The binder covered a surface formed by several loops and two short stretches of helix on its target, a thioredoxin-like fold domain-containing protein from an Anaerolineae bacterium. It was a 94-residue minibinder that met this surface with its third and fourth helices. All structures and outcomes here came from a structural model, and are plausible predictions that were not checked by measurement.

Target sequence: MLQVKVLGSGCPNCKRLEAETRAALDAAHIAYELEKVTDFDQIAAFGVLSTPGLVMNGKVVSSGKIPARSRITEWAKEIEAVTE

Starting binder sequence: SEEEEEDSEMPEADIVEDMYEALEEEDFSEAMYRALRRALRRYRAMPIKRIRKRKALLMINDAMMYELDENGLEYDDEVHEFFEAMARRIMRRR

Here is the predicted structure of the unmutated complex.
Amino acid sequence: MLQVKVLGSGCPNCKRLEAETRAALDAAHIAYELEKVTDFDQIAAFGVLSTPGLVMNGKVVSSGKIPARSRITEWAKEIEAVTE
Amino acid sequence: SEEEEEDSEMPEADIVEDMYEALEEEDFSEAMYRALRRALRRYRAMPIKRIRKRKALLMINDAMMYELDENGLEYDDEVHEFFEAMARRIMRRR
């Protein structure tokens, strides 16, 4: 099961990223759990300088942008392939 | 070494000053300038004297996104590239 984290304080772009990520993974039929990380100390521990951040199985795949759904799906599939 | 980023502490006023200086060098619209400057003012009003660089940059980034949204402005690639470049510069500062 893919472990997804959305990093951000709940800003509008952070909410948009969550929605786009859920839509992409749902459409691709990828099983996932999604957690929102809103504490700035915890967010900083991931090593990002900007939000929103997208993390899959502990790996930061994007920060500071809202990636296209196709990119989100691509990253999820690549990460699942490594963790088989 | 000299290009390595360090998440050290520094006075928040120094980070904000660096951001103001960098902002003055950019060719943003007047509305964007006003919103970004207000974001820096909003951040500086917080009771934080010394802060780890990465946390400060994340909080400033959050303030910028908030102010742009409040003013109907988009946090676009130009703003992101500005912030990212300055953030990396601050992370390398000793």

Each trial made substitutions in the baseline, meaning the best binder up to that point, and was compared with it.

Trial 1 made R54H, D77S and E84A. The binder's R54 had lain against the target's A44, G47, V48 and L49, hydrogen bonding to the G47 backbone. D77 had formed a salt bridge with target K65, and E84 had grazed target L49 and S50. Where these substitutions were made, predicted affinity fell steeply. The variant could not be placed reliably on the target. Histidine may have been too short to reach the backbone as arginine had, though the salt bridge was removed too.

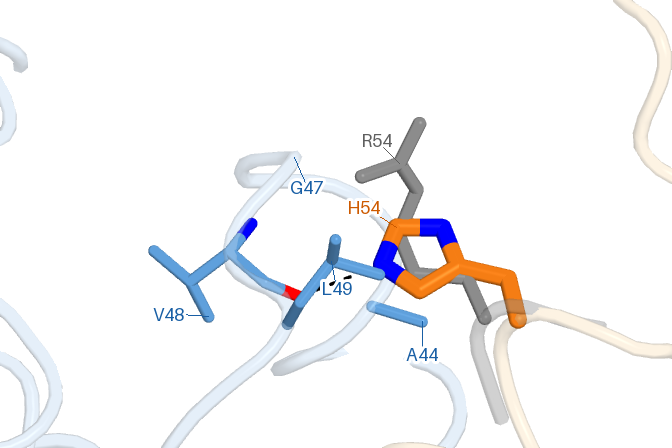
R54H beside target A44, G47, V48 and L49, with the old side chain gray, the new one orange and the target's residues blue. The close-ups each come from a single predicted structure, whose polar contacts are dashed; the text counts only contacts that most of the models share.

Trial 2 combined K55Y and H80T. The binder's K55 had rested on target F40 and paired with D41, while H80 had touched target G64 and K65, hydrogen bonding to the G64 backbone. On the model's reading, the pair seemed to hurt binding badly. No dependable binding arrangement emerged. Tyrosine has no positive charge to offer the target's aspartate, which was one possible cause.

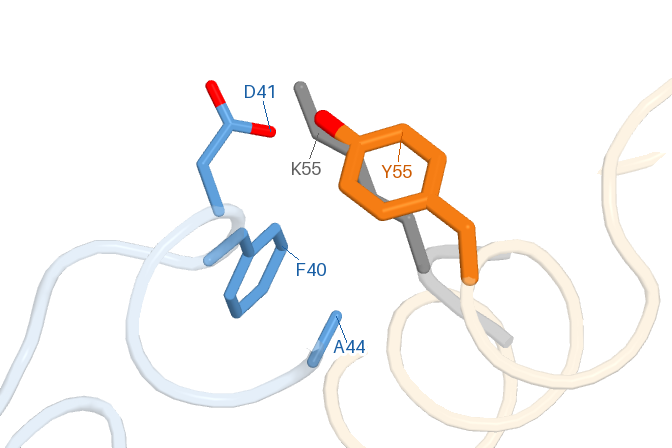
K55Y with target F40, D41 and A44.

Trial 3 introduced R54I, K55W and L57N, replacing the binder's contacts with the target's G47 loop and F40–D41 pair, along with a leucine that only brushed target L49. The substitutions greatly reduced predicted affinity for the target. The binder's position was again uncertain. Neither isoleucine nor tryptophan could likely reproduce the polar contacts of the long, basic side chains they replaced.

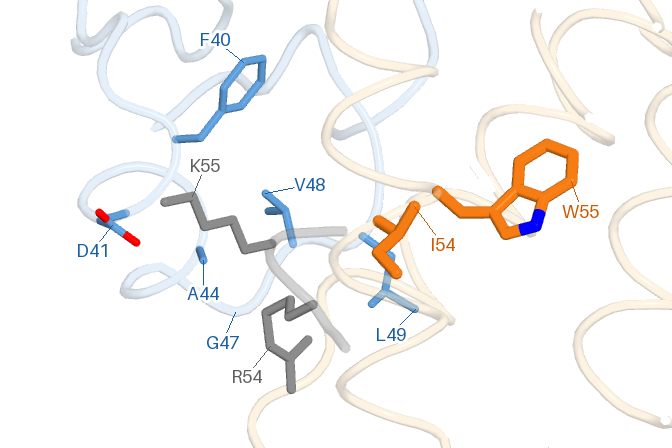
R54I and K55W, overlaid on the earlier design's pose, with target F40, D41, A44 and G47 to L49.

Trial 4 made R54D, M65F and D77M. Besides the R54 loop contacts and the D77 salt bridge, this involved the binder's M65, which had touched target C11, N13 and T51. The set appeared detrimental to predicted binding. D54 reached only target A44, F65 traded target C11 for P52 and G64, and M77 made no lasting contact. The binder's R52 gained a salt bridge to target D41, but this apparently did not offset the lost polar contacts.

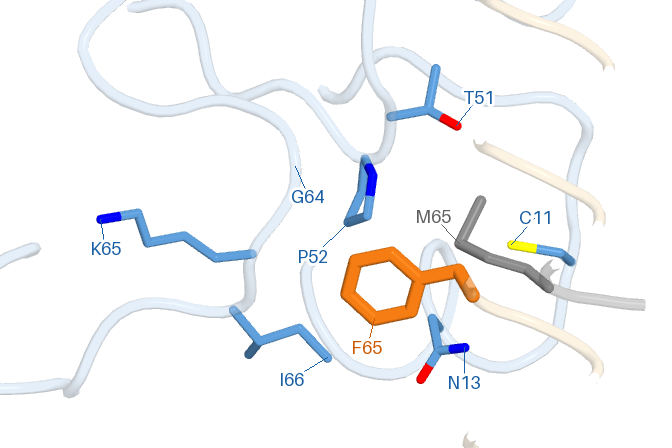
M65F among target C11, N13, T51, P52 and G64 to I66.

Trial 5 tested L58V, M59V and D77Q. The binder's L58 had nestled among target F40, I43, A44, V48, L49 and S50, with M59 also on F40 and D77 paired with K65. Against the target, the variant was predicted to perform worse than the baseline. V58 no longer reached target A44 or S50, V59 stayed on F40, and Q77 lost the salt bridge. Valine probably filled this largely hydrophobic patch less completely than leucine.

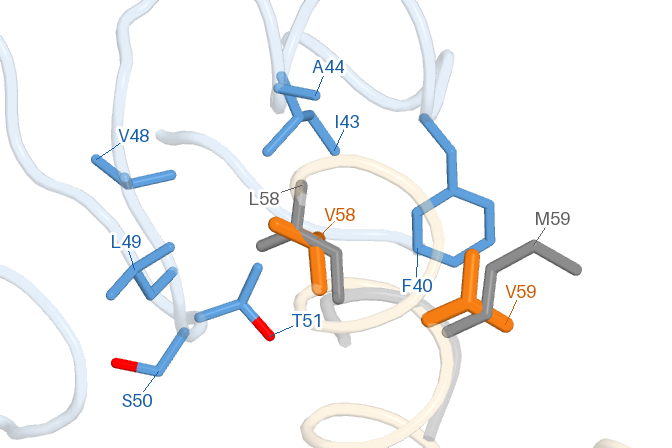
L58V and M59V with target F40, I43, A44 and V48 to T51.

Trial 6 brought together R54E, D62N and M65W. The binder's R54 had held the target's G47 loop, D62 had hydrogen bonded to target S9 and touched F40, and M65 had lain by target C11, N13 and T51. With these in place, modelled affinity dropped sharply. N62 kept the aspartate's contacts, and W65 exchanged target C11 for P52 and a hydrogen bond to the T51 backbone. E54 touched only target L49. Glutamate cannot donate a hydrogen bond to a backbone carbonyl, which made it a likely contributor.

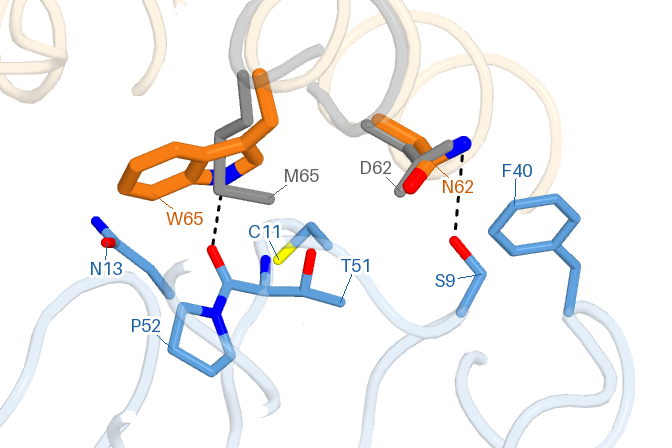
M65W and D62N with target S9, C11, N13, F40, T51 and P52.

Trial 7 made D69N, F83Y and A87I, at binder positions that had touched target P12, S50 and L49 respectively. In the prediction, the three seemed to hurt binding. Y83 added a hydrogen bond to the target's L49 backbone, and I87 stayed on L49, but N69 only skimmed P12 and its neighbors. The binder's R54 also eased off target G47, and M65 off target C11 and T51. The bulkier isoleucine may have nudged the binder out of place.

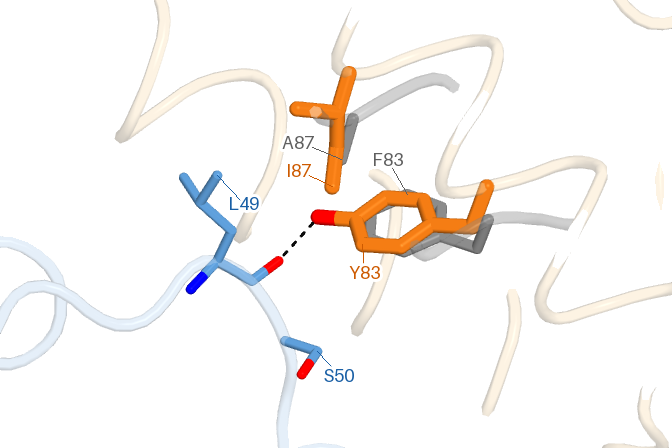
F83Y and A87I next to target L49 and S50.

Trial 8 tested E84L, A87E and M91F along the binder's fourth helix. A87 and M91 had both leaned on target L49, and E84 had sat at the fringe of L49 and S50. The substitutions strongly reduced computed affinity for the target. No credible complex was found. A charged glutamate against the target's leucine would be unfavorable, and the rigid phenylalanine may have added crowding.

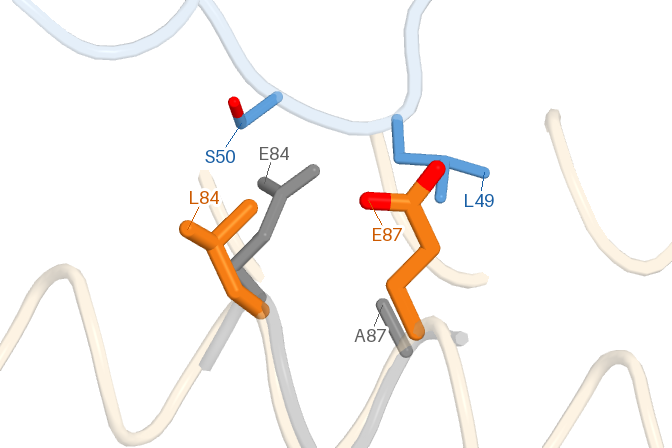
A87E and E84L, overlaid on the earlier design's pose, with target L49 and S50.

Trial 9 combined K55L, F83M and E84Q. The binder's K55 had engaged target F40 and D41, F83 had rested on target S50, and E84 had made only glancing contact. The combination appeared highly detrimental to predicted binding. The model could not settle on a placement. Leucine might have suited the target's F40 ring, but it could not pair with D41.

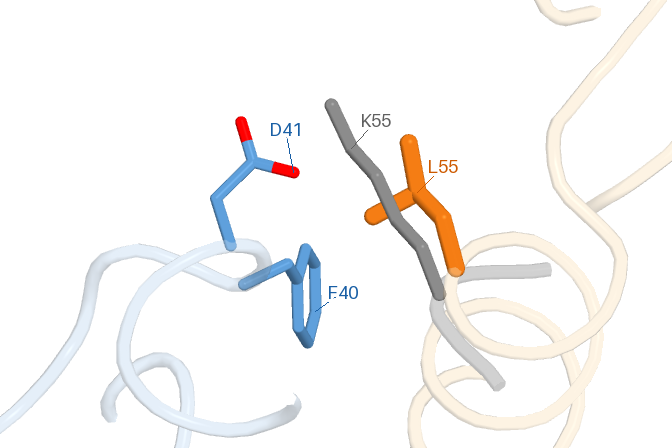
K55L beside target F40 and D41.

Trial 10 made M19F, N61Q and F83Y. The binder's M19 had no regular contact with the target, N61 had touched target S50 and hydrogen bonded to the T51 backbone, and F83 had also touched S50. Against the target, this variant was predicted to outperform the baseline. Q61 kept the old contacts and added another hydrogen bond to target T51, while the Y83 hydroxyl bonded to the target's L49 backbone. F19 stayed off the interface. Longer polar reach toward this loop plausibly helped, although F83Y had not been enough in trial 7. All three substitutions were carried forward.

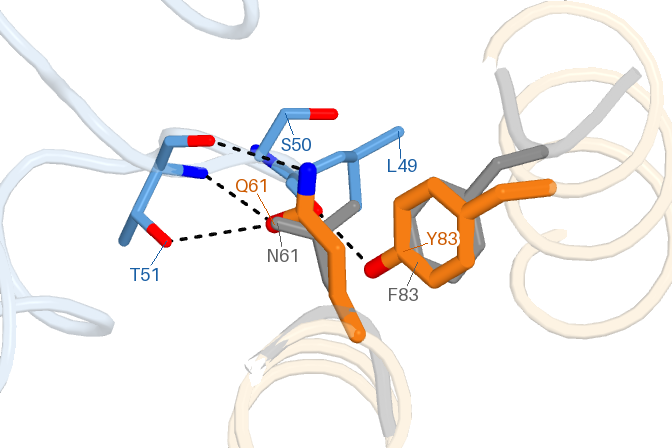
N61Q and F83Y with target L49, S50 and T51.

Trial 11 tested R54Q, Q61K and E84R. The binder's R54 had bonded to the target's G47 backbone, Q61 had bonded to target T51, and E84 had just reached target S50. Where these were introduced, predicted affinity plunged. The variant had no trustworthy position on the target. Glutamine is shorter than arginine, and lysine cannot accept hydrogen bonds as an amide does, so both loop anchors may have suffered.

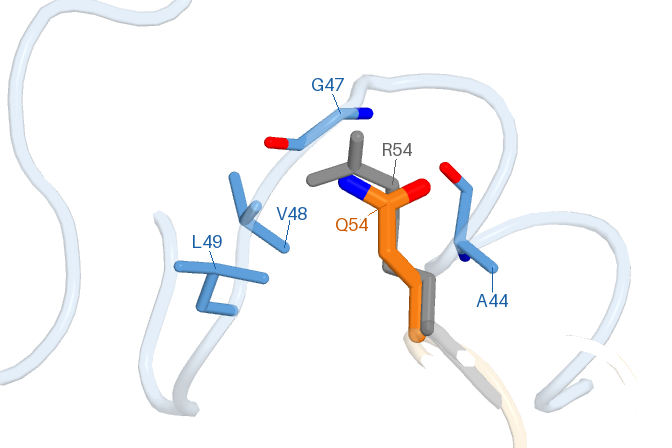
R54Q beside target A44, G47, V48 and L49.

Trial 12 made E12L, Y66R and D69H. Of these binder residues, only D69 had consistently touched the target, at P12. In the model, the set seemed to help binding. H69 stayed on target P12, while L12 and R66 made no persistent contact, so the contacts did not explain the gain. A ring may suit proline better than a carboxylate does, or the binder's own fold may have benefited. The variant became the baseline.

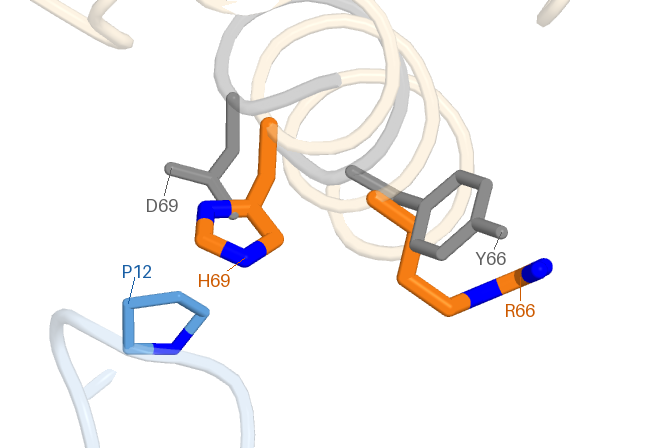
D69H and Y66R with target P12.

Trial 13 paired D18L with Y75R. The binder's D18 had been off the interface, and Y75, in a loop, had grazed target N13. The substitutions enhanced predicted affinity for the target. Neither new residue held a contact, so the effect was probably indirect. The binder's R66 now lay on target C11 in place of M65, L58 touched target V48, and H80 let go of target G64. Both substitutions were kept.

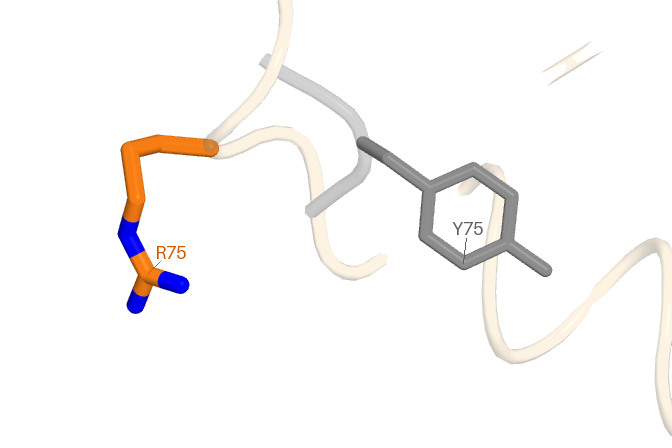
Y75R, with the old binder overlaid on the new pose and no target residue near enough to draw.

Trial 14 introduced R54S, L58Y and R66Q. The binder's R54 had held the target's G47 loop, L58 had filled the patch between target F40 and L49, and R66 had touched target C11 and hydrogen bonded to S9. These appeared severely detrimental to predicted binding. S54 hardly reached target A44, and Q66 lost its contacts. Y58 bonded to the target's V48 backbone but left L49 and S50, and the binder's K55 lost its salt bridge to target D41. Tyrosine may have been too large to sit without displacing its neighbors.

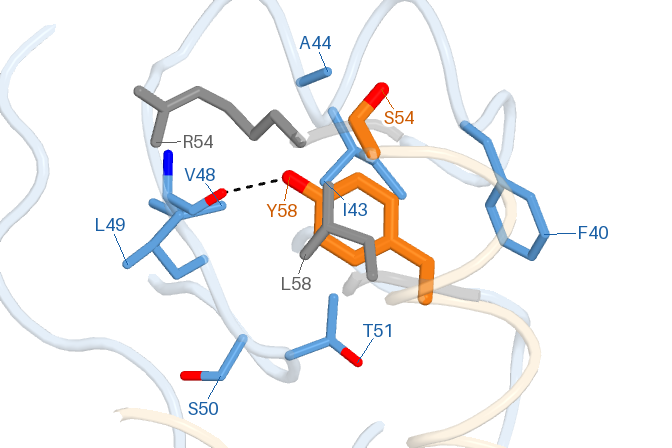
L58Y and R54S with target F40, I43, A44 and V48 to T51.

Trial 15 made M32Y, K55R and H69D. The binder's M32 had been away from the target, K55 had engaged target F40 and D41, and H69 had rested on target P12. Against the target, the variant was predicted to fare far worse than the baseline. R55 kept the salt bridge but lost target F40, D69 still touched P12, and Y32 stayed clear. These modest shifts did not account for so large a drop. Charge alone may not suffice at position 55, or Y32 may have disturbed the binder's fold.

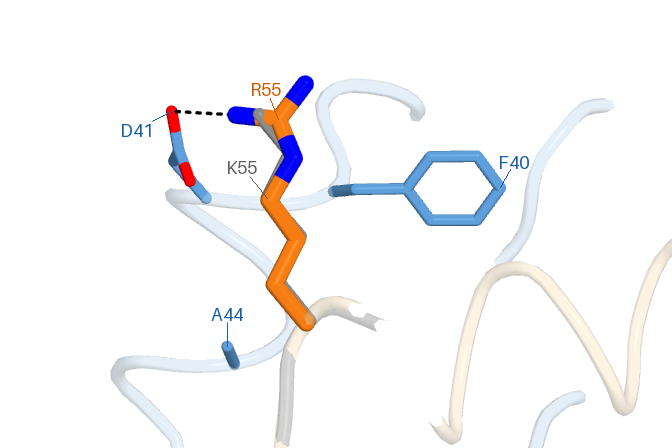
K55R with target F40, D41 and A44.

Trial 16 combined K55D, M59V and Q61Y. The binder's K55 and M59 had both touched target F40, with K55 also paired to D41, and Q61 had bonded to target T51. With these substitutions, predicted affinity fell heavily. No reliable complex resulted. D55 would likely repel the target's D41, and tyrosine may not have fitted where the slender glutamine had.

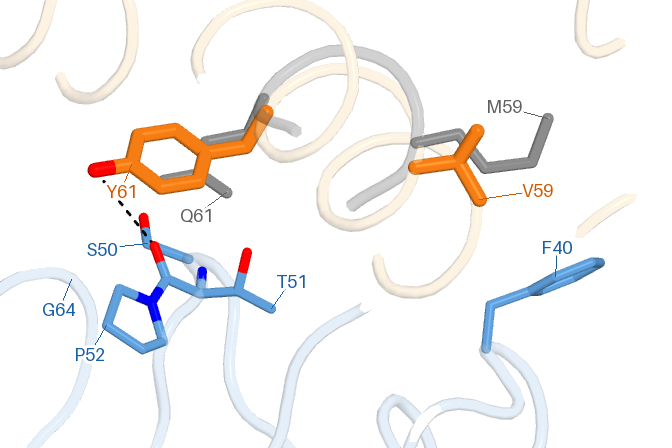
Q61Y and M59V with target F40, S50, T51, P52 and G64.

The best design overall came from trial 13 and carried E12L, D18L, M19F, N61Q, Y66R, D69H, Y75R and F83Y. It was predicted to bind far better than the starting design, with a confidently modelled interface.

Final binder sequence: SEEEEEDSEMPLADIVELFYEALEEEDFSEAMYRALRRALRRYRAMPIKRIRKRKALLMIQDAMMRELHENGLERDDEVHEFYEAMARRIMRRR

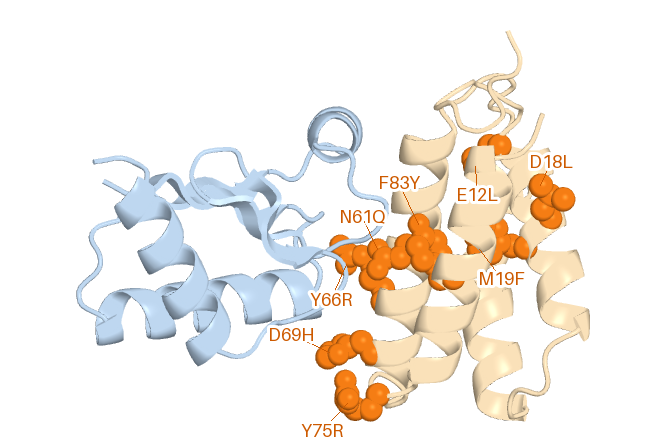
The final complex, with the target pale blue, the binder pale orange and the side chains that differ from the start as orange spheres.

Because substitutions always came in groups, the preferences at single positions remained inferences. The predictions favored a hydrophobic center, with leucine at binder position 58 between target F40 and L49, flanked by M59 on target F40 and M91 on target L49. Beside it they favored arginine at 54 to reach the target's G47 backbone, and lysine at 55 to lie on target F40 while pairing with D41. Every variant that replaced either basic residue did worse.

Around that center, the favored side chains were hydrogen-bonding ones with enough reach: glutamine at binder position 61 for target T51, tyrosine at 83 for the target's L49 backbone, and aspartate at 62 and arginine at 66 for target S9. Histidine at 69 covered target P12. The predictions argued against shorter or acidic residues at binder positions 54 and 55, valine or tyrosine at 58, large aromatics at 61 and 65, and added bulk or charge at 87, facing the target's L49.